Editing a nanobody against a Halobacteriales flavin reductase

Target, flavin reductase from Halobacteriales: MSVDGDTFRRIMGNFATGCTVMTLPGEEPHGMTANAVSSVSLDPPLVLVCVDHETECYERLSGDTDSYCLNVLAADQQDLGDHFANIVELDDDPFETRPTRTEATGAPIFEESLAYIDCTVDAAHEAGDHTIYVGHVEATADLNPEKDPILFFRGQWERMDEE

Starting nanobody, numbered sequentially: EVQLVESGGGLVKPGGSLRLSCAASGRALSDYLTAWFRQAPGKEREFVSAISKSGIIYYADSVKGRFTISRDNAKNSLYLQMNSLRAEDTAVYYCAAVEYGFGSMSRHALFYWGQGTLVTVSS

A model of the two together, with the target as the first chain:
């Protein structure tokens, strides 16, 4: 007897998270909004991201792409998060219109983010309808540590309260 | 479950205006990103406009400057004011409430759809 999927989704929504846009390198860069992210290890420095098998990120990472960057989103980047979650479509391509740079892997870094975690894939573990991509952190830094994070809670964007 | 009912569609001449309404029940629209989509005959459903839980507003390029989305939380309703209508705006218009999914947000988003209201722009 399996747990009902709608129930599981609702219960997991109680686990509040930040959010990222995961970016991939290439002549046509790609991004995907992802909150299924965790730190894994300090030494070596590892993170993970869980990627749905029905995404372009999965297709690329299953092929020739061996790196990704996690762009930790600030509260003023909700529109970027909505765009890469395919909820809305921005008129302009964010890779063309937003300040970006690269560091170690060639994956785009959105300079307006809180921070970035630029990774090469260390391991891939298939797990049901997702694959867990363990990333070895090649470069990471704060970008805008003065900004608040965007939060995700019970299936919606949330923000930290002001005091 | 949130339930959505659209109204306000009809026949209008080019250059005219219509106001679409979407009444919600079961859940408050203020808890969701809420949106209008449309589907012309023989085409895929396409994004028109959205208003987020926090009030951020999005428009497709094809409707910018002509359409205005709004939400009235007290009436639990979403609206789309459509001005300067063109023949290419002819479609069934759908109201949606969006709930992000478990894990990857791009695939697992849940859309709660209304039944649609037909807008025909014709001479």
């Amino acid at each position: 007897m399996s747990v009902d999927g709608d129930t599981f989704r609702r219960i997991m929504g109680n686990f509040a998270t930040g959010c990222t846009v995961m970016t991939l390198p290439g002549e046509e860069p790609h991004g995907m909004t992802a909150n299924a992210v965790s730190s894994v290890s300090l030494d070596p420095p590892l993170v993970l991201v869980c990627v749905d098998h029905e995404t372009e990120c999965y297709e690329r990472l299953s092929g020739d792409t061996d790196s990704y960057c996690l762009n930790v989103l600030a509260a003023d980047q909700q529109d970027l998060g909505d765009h890469f979650a395919n909820i809305v479509e921005l008129d302009d391509d964010p890779f063309e219109t937003r300040p970006t740079r690269t560091e170690a892997t060639g994956a785009p870094i959105f300079e307006e983010s809180l921070a970035y975690i630029d990774c090469t894939v260390d391991a891939a573990h298939e797990a049901g309808d997702h694959t867990i991509y363990v990333g070895h952190v090649e470069a990471t830094a704060d970008l805008n540590p003065e900004k608040d994070p965007i939060l995700f809670f019970r299936g919606q964007w949330e923000r930290m309260d002001e005091e | 479950e949130v339930q959505l009912v659209e109204s306000g569609g009809g026949l209008v001449k080019p250059g005219g205006s219509l106001r679409l309404s979407c009444a919600a029940s079961g859940r408050a629209l203020s808890d969701y990103l809420t949106a209008w989509f449309r589907q012309a005959p023989g085409k895929e459903r396409e994004f028109v406009s959205a208003i987020s839980k926090s009030g951020i507003i999005y428009y497709a390029d094809s409707v910018k400057g002509r359409f205005t989305i709004s939400r009235d939380n007290a009436k639990n309703s979403l609206y789309l004011q459509m001005n300067s209508l063109r023949a290419e705006d002819t479609a069934v218009y759908y109201c949606a409430a969006v709930e992000y999914g478990f894990g990857s947000m791009s695939r697992h988003a849940l859309f709660y759809w209304g039944q649609g209201t037909l807008v025909t722009v014709s001479s």

All structures and outcomes here are computed predictions, and none has been measured.

What does R107K do in the binder's CDR3 loop, where Arg107 forms salt bridges with target Asp52 and Glu54?

Prediction: The modelled interaction stays about the same, and the starting design remains the baseline. Lysine rests against the same residues and trades the salt bridges for a hydrogen bond to the Glu54 backbone.

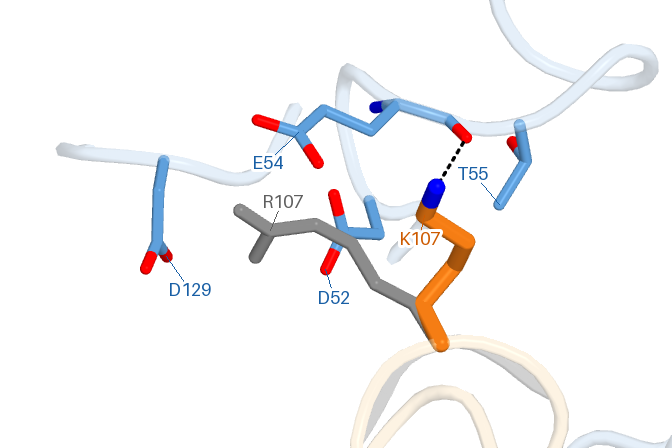
R107K, with the old side chain gray, the new one orange, and target residues including Asp52 and Glu54 blue. Each close-up shows one of several predicted models, with close polar atoms joined by dashes; the text goes by what most predictions agree on, which may be fewer bonds.

Binder Gly103, in CDR3, only grazes target Asn35 and Ala36. How does G103E fare?

Prediction: Expected binding hardly changes. Glutamate pairs with target Arg9 and contacts Phe152 and Gly155, but binder Met105 loses target Thr33, perhaps offsetting the gain.

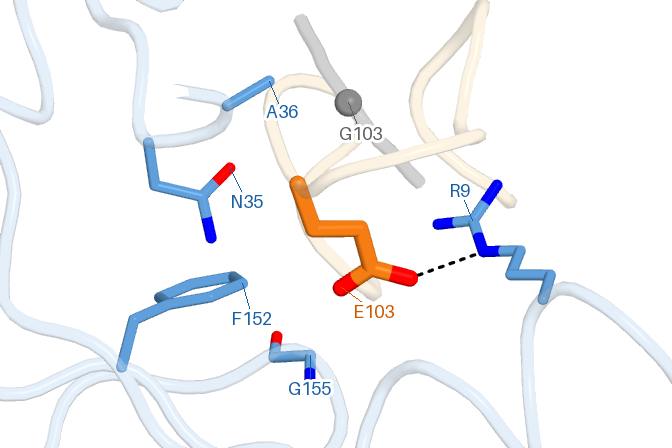
G103E with target Arg9, Phe152 and Gly155.

What about S54H in CDR2, where Ser54 hydrogen-bonds to target Gln78 and Arg159?

Prediction: The calculation has no clear preference. Histidine exchanges those bonds for one to target Glu162 and lies against Glu158 and Arg159, while binder Met105 loses packing.

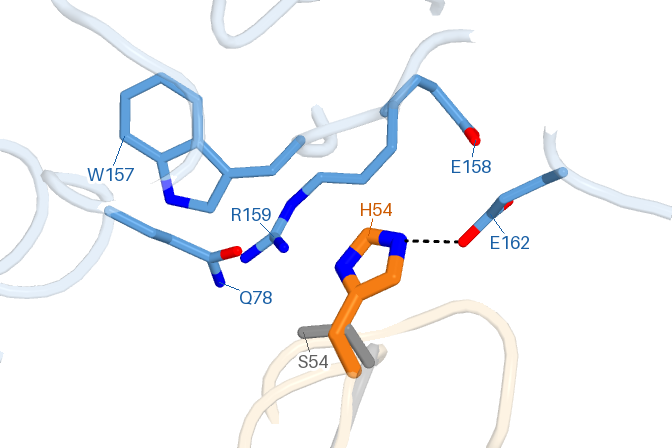
S54H with target Glu158, Arg159 and Glu162.

And S54T, replacing the same serine bonded to target Gln78 and Arg159?

Prediction: This variant is expected to be a stronger binder and becomes the baseline. Threonine keeps the Gln78 bond and nestles against target Gln78, Trp157 and Arg159. Retaining a hydroxyl while adding a methyl group probably suits this spot. Binder Gly103 also gains a backbone bond to target Asn35.

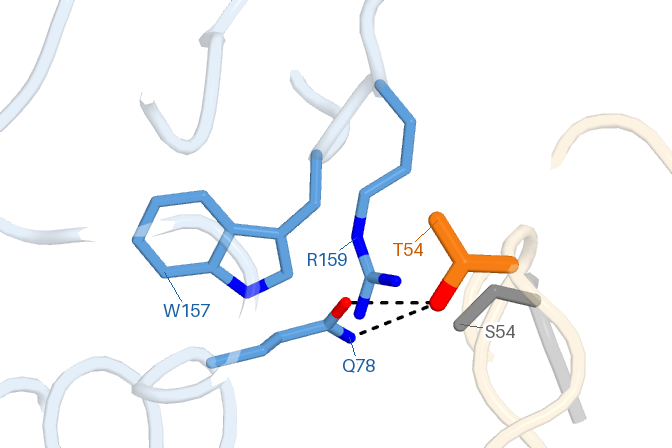
S54T with target Gln78, Trp157 and Arg159.

In CDR3, Leu110 leans on target Arg9. What follows from L110K?

Prediction: Binding is predicted to be similar, so the edit is set aside. Lysine forms a salt bridge with target Asp6, apparently an even trade for the Arg9 contact.

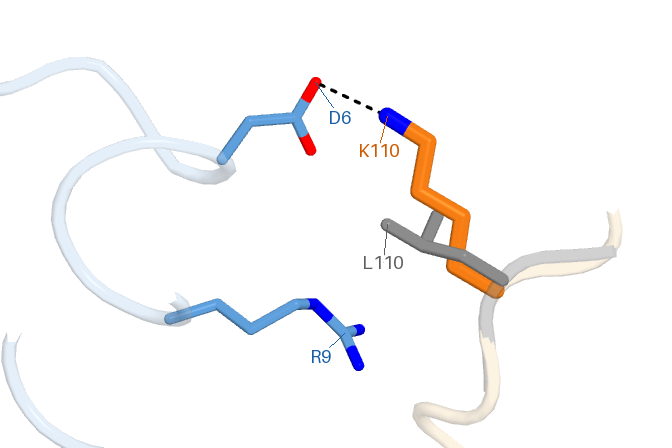
L110K with target Asp6 and Arg9.

CDR3's Tyr100 hydrogen-bonds to target Asp82 and Trp157 amid neighbors including Ile87 and Phe152, while binder Ser104 touches target Met32 and bonds to the backbone of Cys50 and Asp52. What does Y100L+S104D do?

Prediction: The modelled interaction gets weaker. Leucine keeps much of the packing but loses tyrosine's side-chain hydrogen bonds, and aspartate shifts to target Ala34, Asn35 and Ala36. Either edit could be responsible.

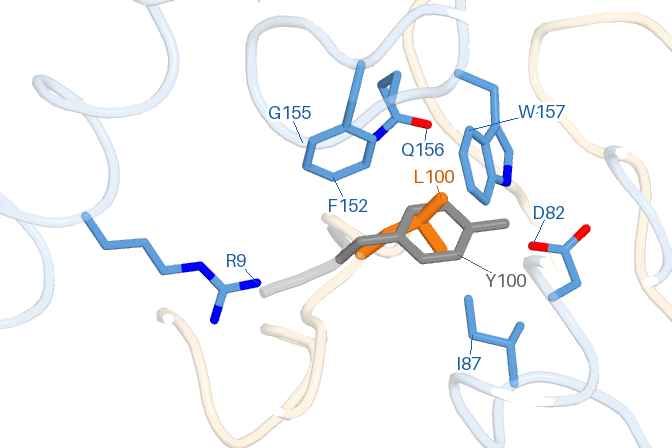
Y100L with target Asp82, Ile87, Phe152 and Trp157.

How does F102Q affect CDR3, where Phe102 lies against target Phe8, Arg9 and Met12?

Prediction: The edit is predicted to boost binding and joins the baseline. Glutamine only brushes the nearby target surface, including Arg9 and Met12, so the contacts do not explain the gain.

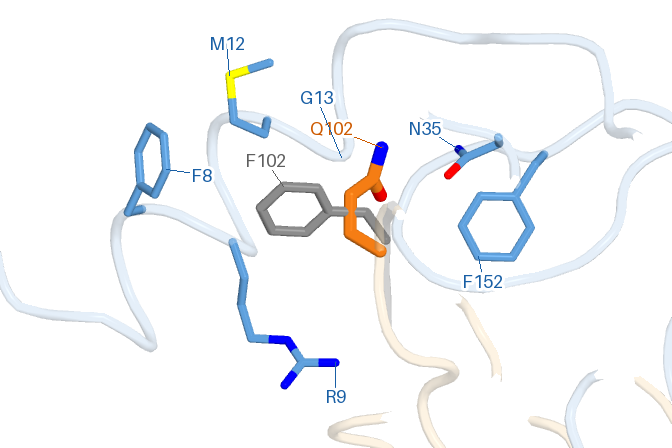
F102Q with target Phe8, Arg9 and Met12.

Lys53 in CDR2 touches target Gln156 and forms a salt bridge with Glu158. What happens with K53W?

Prediction: The variant is strongly disfavored by the calculation. It cannot be placed reliably on the target, so its contacts are unknown. A bulky, neutral ring cannot supply the salt bridge, which may contribute.

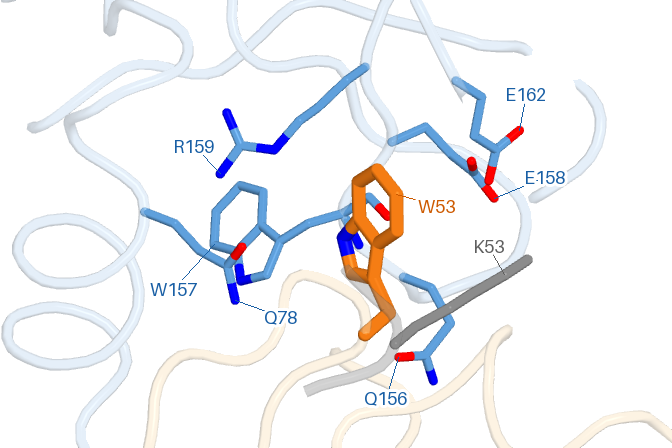
K53W with target Gln156 and Glu158.

What does Y100L do alone, given that binder Tyr100 bonds to target Asp82 and Trp157?

Prediction: This variant is expected to be a much weaker binder. Leucine still touches target Ile87 and Phe152 and keeps a backbone bond with Gly155, but loses Asp82 and Trp157. Hydrophobic bulk alone seems insufficient here.

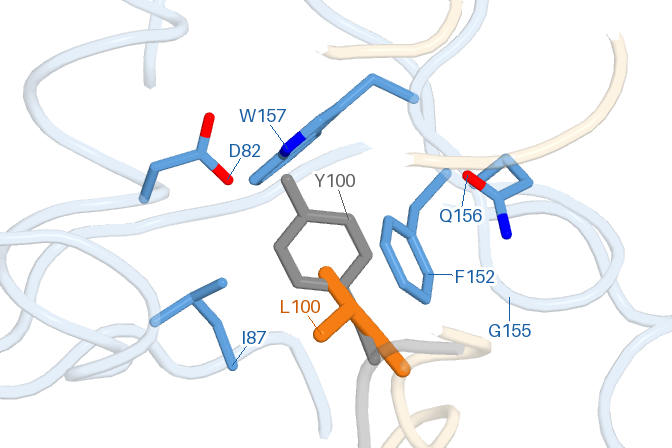
Y100L with target Asp82, Ile87, Phe152 and Trp157.

What about K53R, which keeps the positive charge that binder Lys53 offers target Glu158?

Prediction: It is predicted to diminish binding sharply. Arginine retains the salt bridge and bonds to the backbone of target Trp157, but binder Thr54 loses packing against target Gln78 and Trp157. The larger side chain may disturb its neighbor.

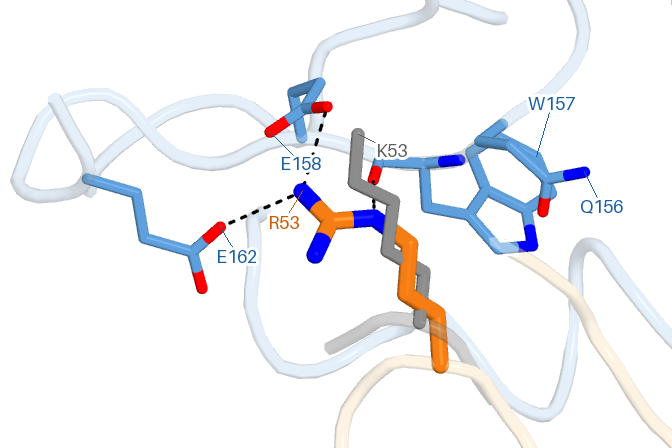
K53R with target Gln156, Trp157 and Glu158.

CDR2's Tyr58 rests on target Asp79, Asp82 and Val88 and hydrogen-bonds to Asp82. How does Y58T fare?

Prediction: The modelled interaction gets much weaker. Threonine keeps only the Val88 contact, probably because it is too short to carry its hydroxyl to Asp82.

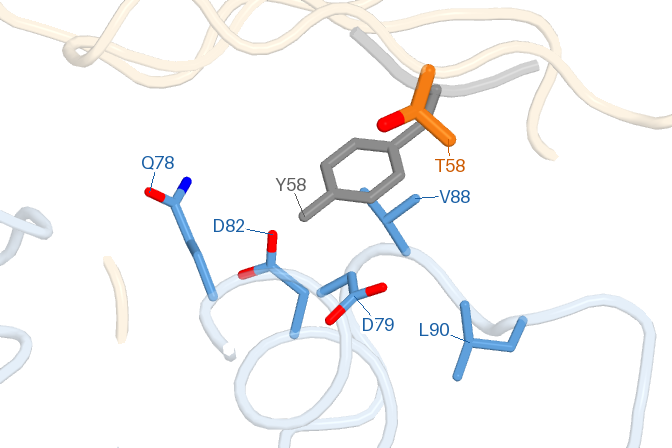
Y58T with target Asp79, Asp82 and Val88.

Binder Arg107 now pairs with target Asp52 and touches Glu54 and Thr55, while binder Leu110 meets target Arg9. What comes of R107K+L110K?

Prediction: The pair is favored by the calculation and enters the baseline. Lys107 keeps Glu54 and Thr55 but loses Asp52, and Lys110 forms a salt bridge with target Asp6. Binder Ser106 moves from target Ala85 to Met32 and Asn86. Each edit was neutral alone on an earlier baseline, so the gain may depend on their combination or on the intervening edits.

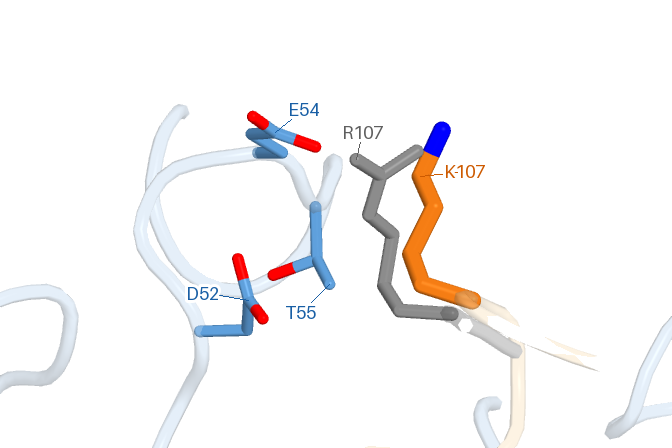
R107K with target Asp52, Glu54 and Thr55.

With CDR3's Ser106 touching target Met32 and bonding through its backbone to Asn86, what does S106R do?

Prediction: The variant is predicted to bind far worse. Arginine lies against Asn86 without that bond or the Met32 contact, and binder Ser104 and Met105 lose some packing. A long side chain may unsettle this stretch of loop.

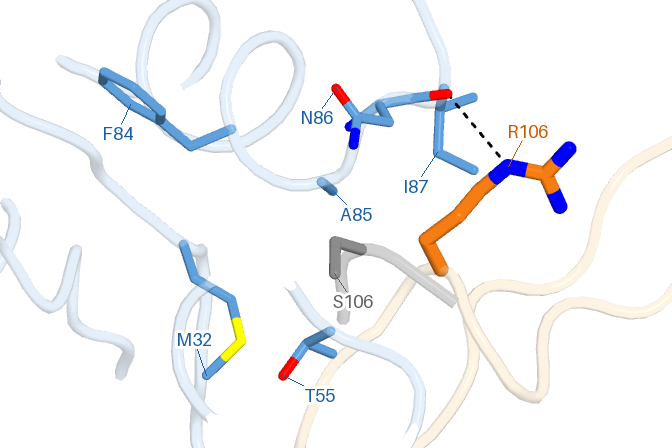
S106R with target Met32 and Asn86.

Ser52 in CDR2 hydrogen-bonds to target Gln78. What is the effect of S52H?

Prediction: The calculation strongly disfavors it. Histidine keeps that bond and adds one to target Asp82, but binder Thr54 loses some packing and framework Lys64 loses its salt bridge with target Asp91. Accommodating the ring may shift the binder.

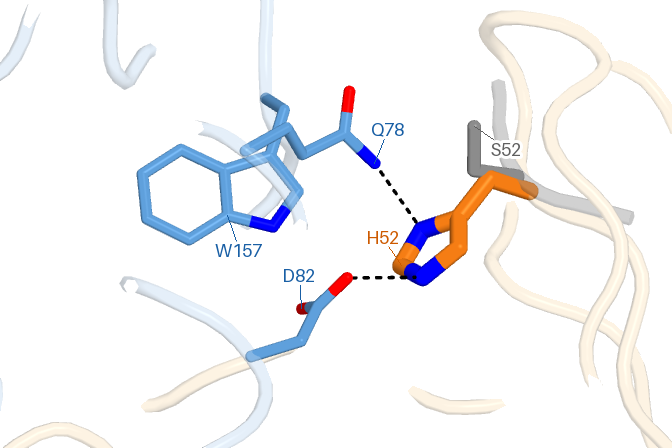
S52H with target Gln78 and Asp82.

What about V98N in CDR3, where the Val98 backbone bonds to target Gln156?

Prediction: A much weaker binder is expected. No trustworthy arrangement of the complex emerges, so contacts cannot explain the result. Valine may help shape the loop.

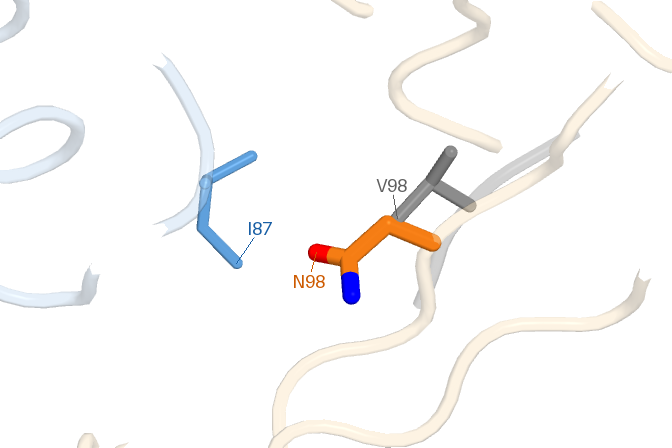
V98N with target Ile87.

How does S52A fare, removing the binder hydroxyl that bonds to target Gln78?

Prediction: Modelled binding is essentially unchanged, and the baseline keeps serine. Alanine only skims Gln78, suggesting that small size matters more here than the hydrogen bond.

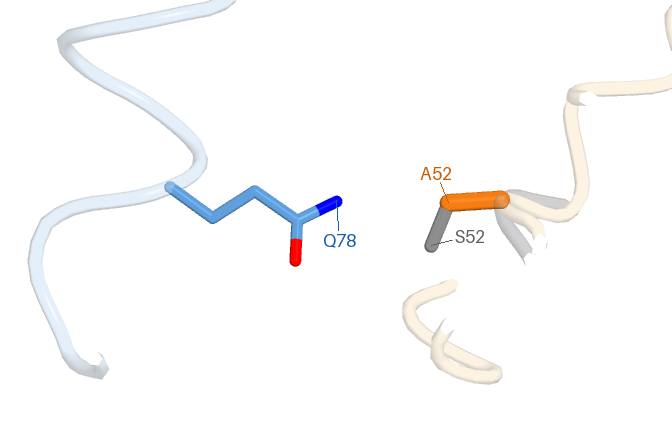
S52A with target Gln78.

What happens when Y100N puts an amide where binder Tyr100 bonds to target Asp82 and Trp157?

Prediction: The edit is predicted to diminish binding greatly. Like leucine, asparagine retains target Ile87, Phe152 and Gly155 but misses Asp82 and Trp157. Polarity without tyrosine's reach appears inadequate too.

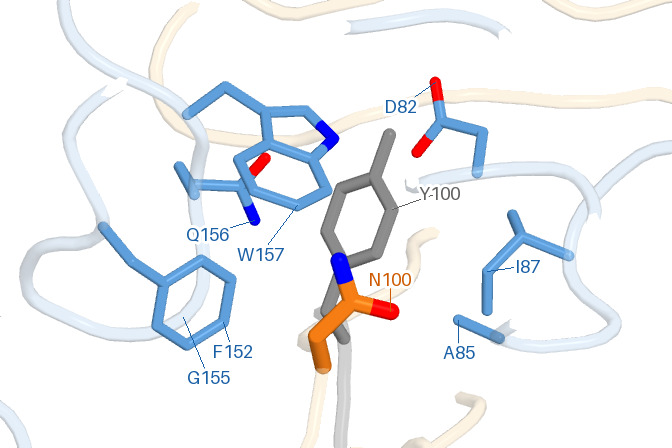
Y100N with target Asp82, Ile87, Phe152 and Trp157.

In CDR3, the Gly103 backbone bonds to target Asn35, and binder Ser106 contacts target Met32 and Asn86. What does G103A+S106G do?

Prediction: The modelled interaction gets far weaker. Alanine preserves the bonding to Asn35, while glycine loses serine's contacts and binder Ser104 loses its bond to target Cys50. The loop may be less well seated, though neither edit can be singled out.

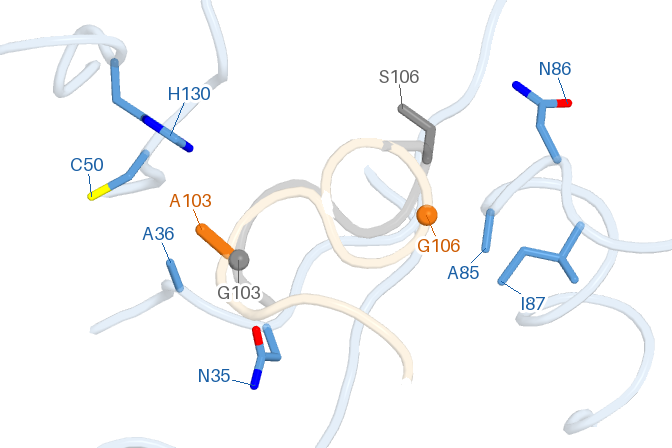
G103A+S106G with target Asn35, Cys50 and Asn86.

The best design overall carries S54T+F102Q+R107K+L110K. It is predicted to bind far better than the starting nanobody, and its interface is modelled with confidence.

Final sequence: EVQLVESGGGLVKPGGSLRLSCAASGRALSDYLTAWFRQAPGKEREFVSAISKTGIIYYADSVKGRFTISRDNAKNSLYLQMNSLRAEDTAVYYCAAVEYGQGSMSKHAKFYWGQGTLVTVSS

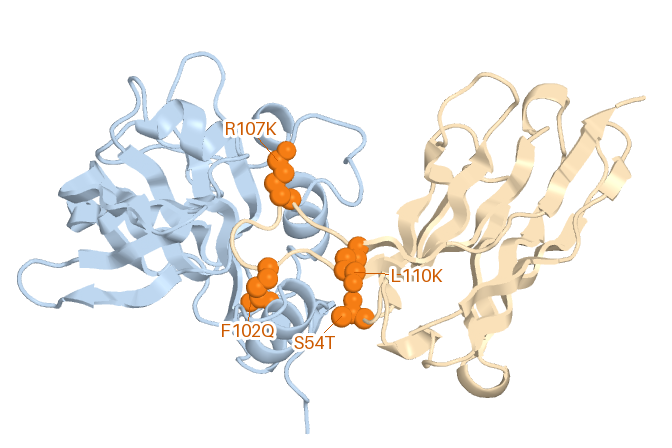
The final complex, with the target pale blue, the binder pale orange and the changed side chains as orange spheres.

What does this target want from a binder?

The predictions favor an interface carried by CDR2 and CDR3, with binder Tyr58 and Tyr100 providing aromatic packing and hydrogen bonds to target Asp82. In CDR2 they favor a small residue at 52, lysine at 53 facing target Glu158, and threonine at 54 against target Gln78, Trp157 and Arg159. In CDR3 they favor valine at 98, glutamine over phenylalanine at 102, and lysines together at 107 and 110, near target Glu54 and Asp6 respectively.

The calculations argue against shortening either tyrosine, enlarging binder positions 52, 53 or 106, or replacing Gly103 and Ser106 together. A preserved charge or an added hydrogen bond can still accompany weaker predicted binding when neighboring residues lose their fit.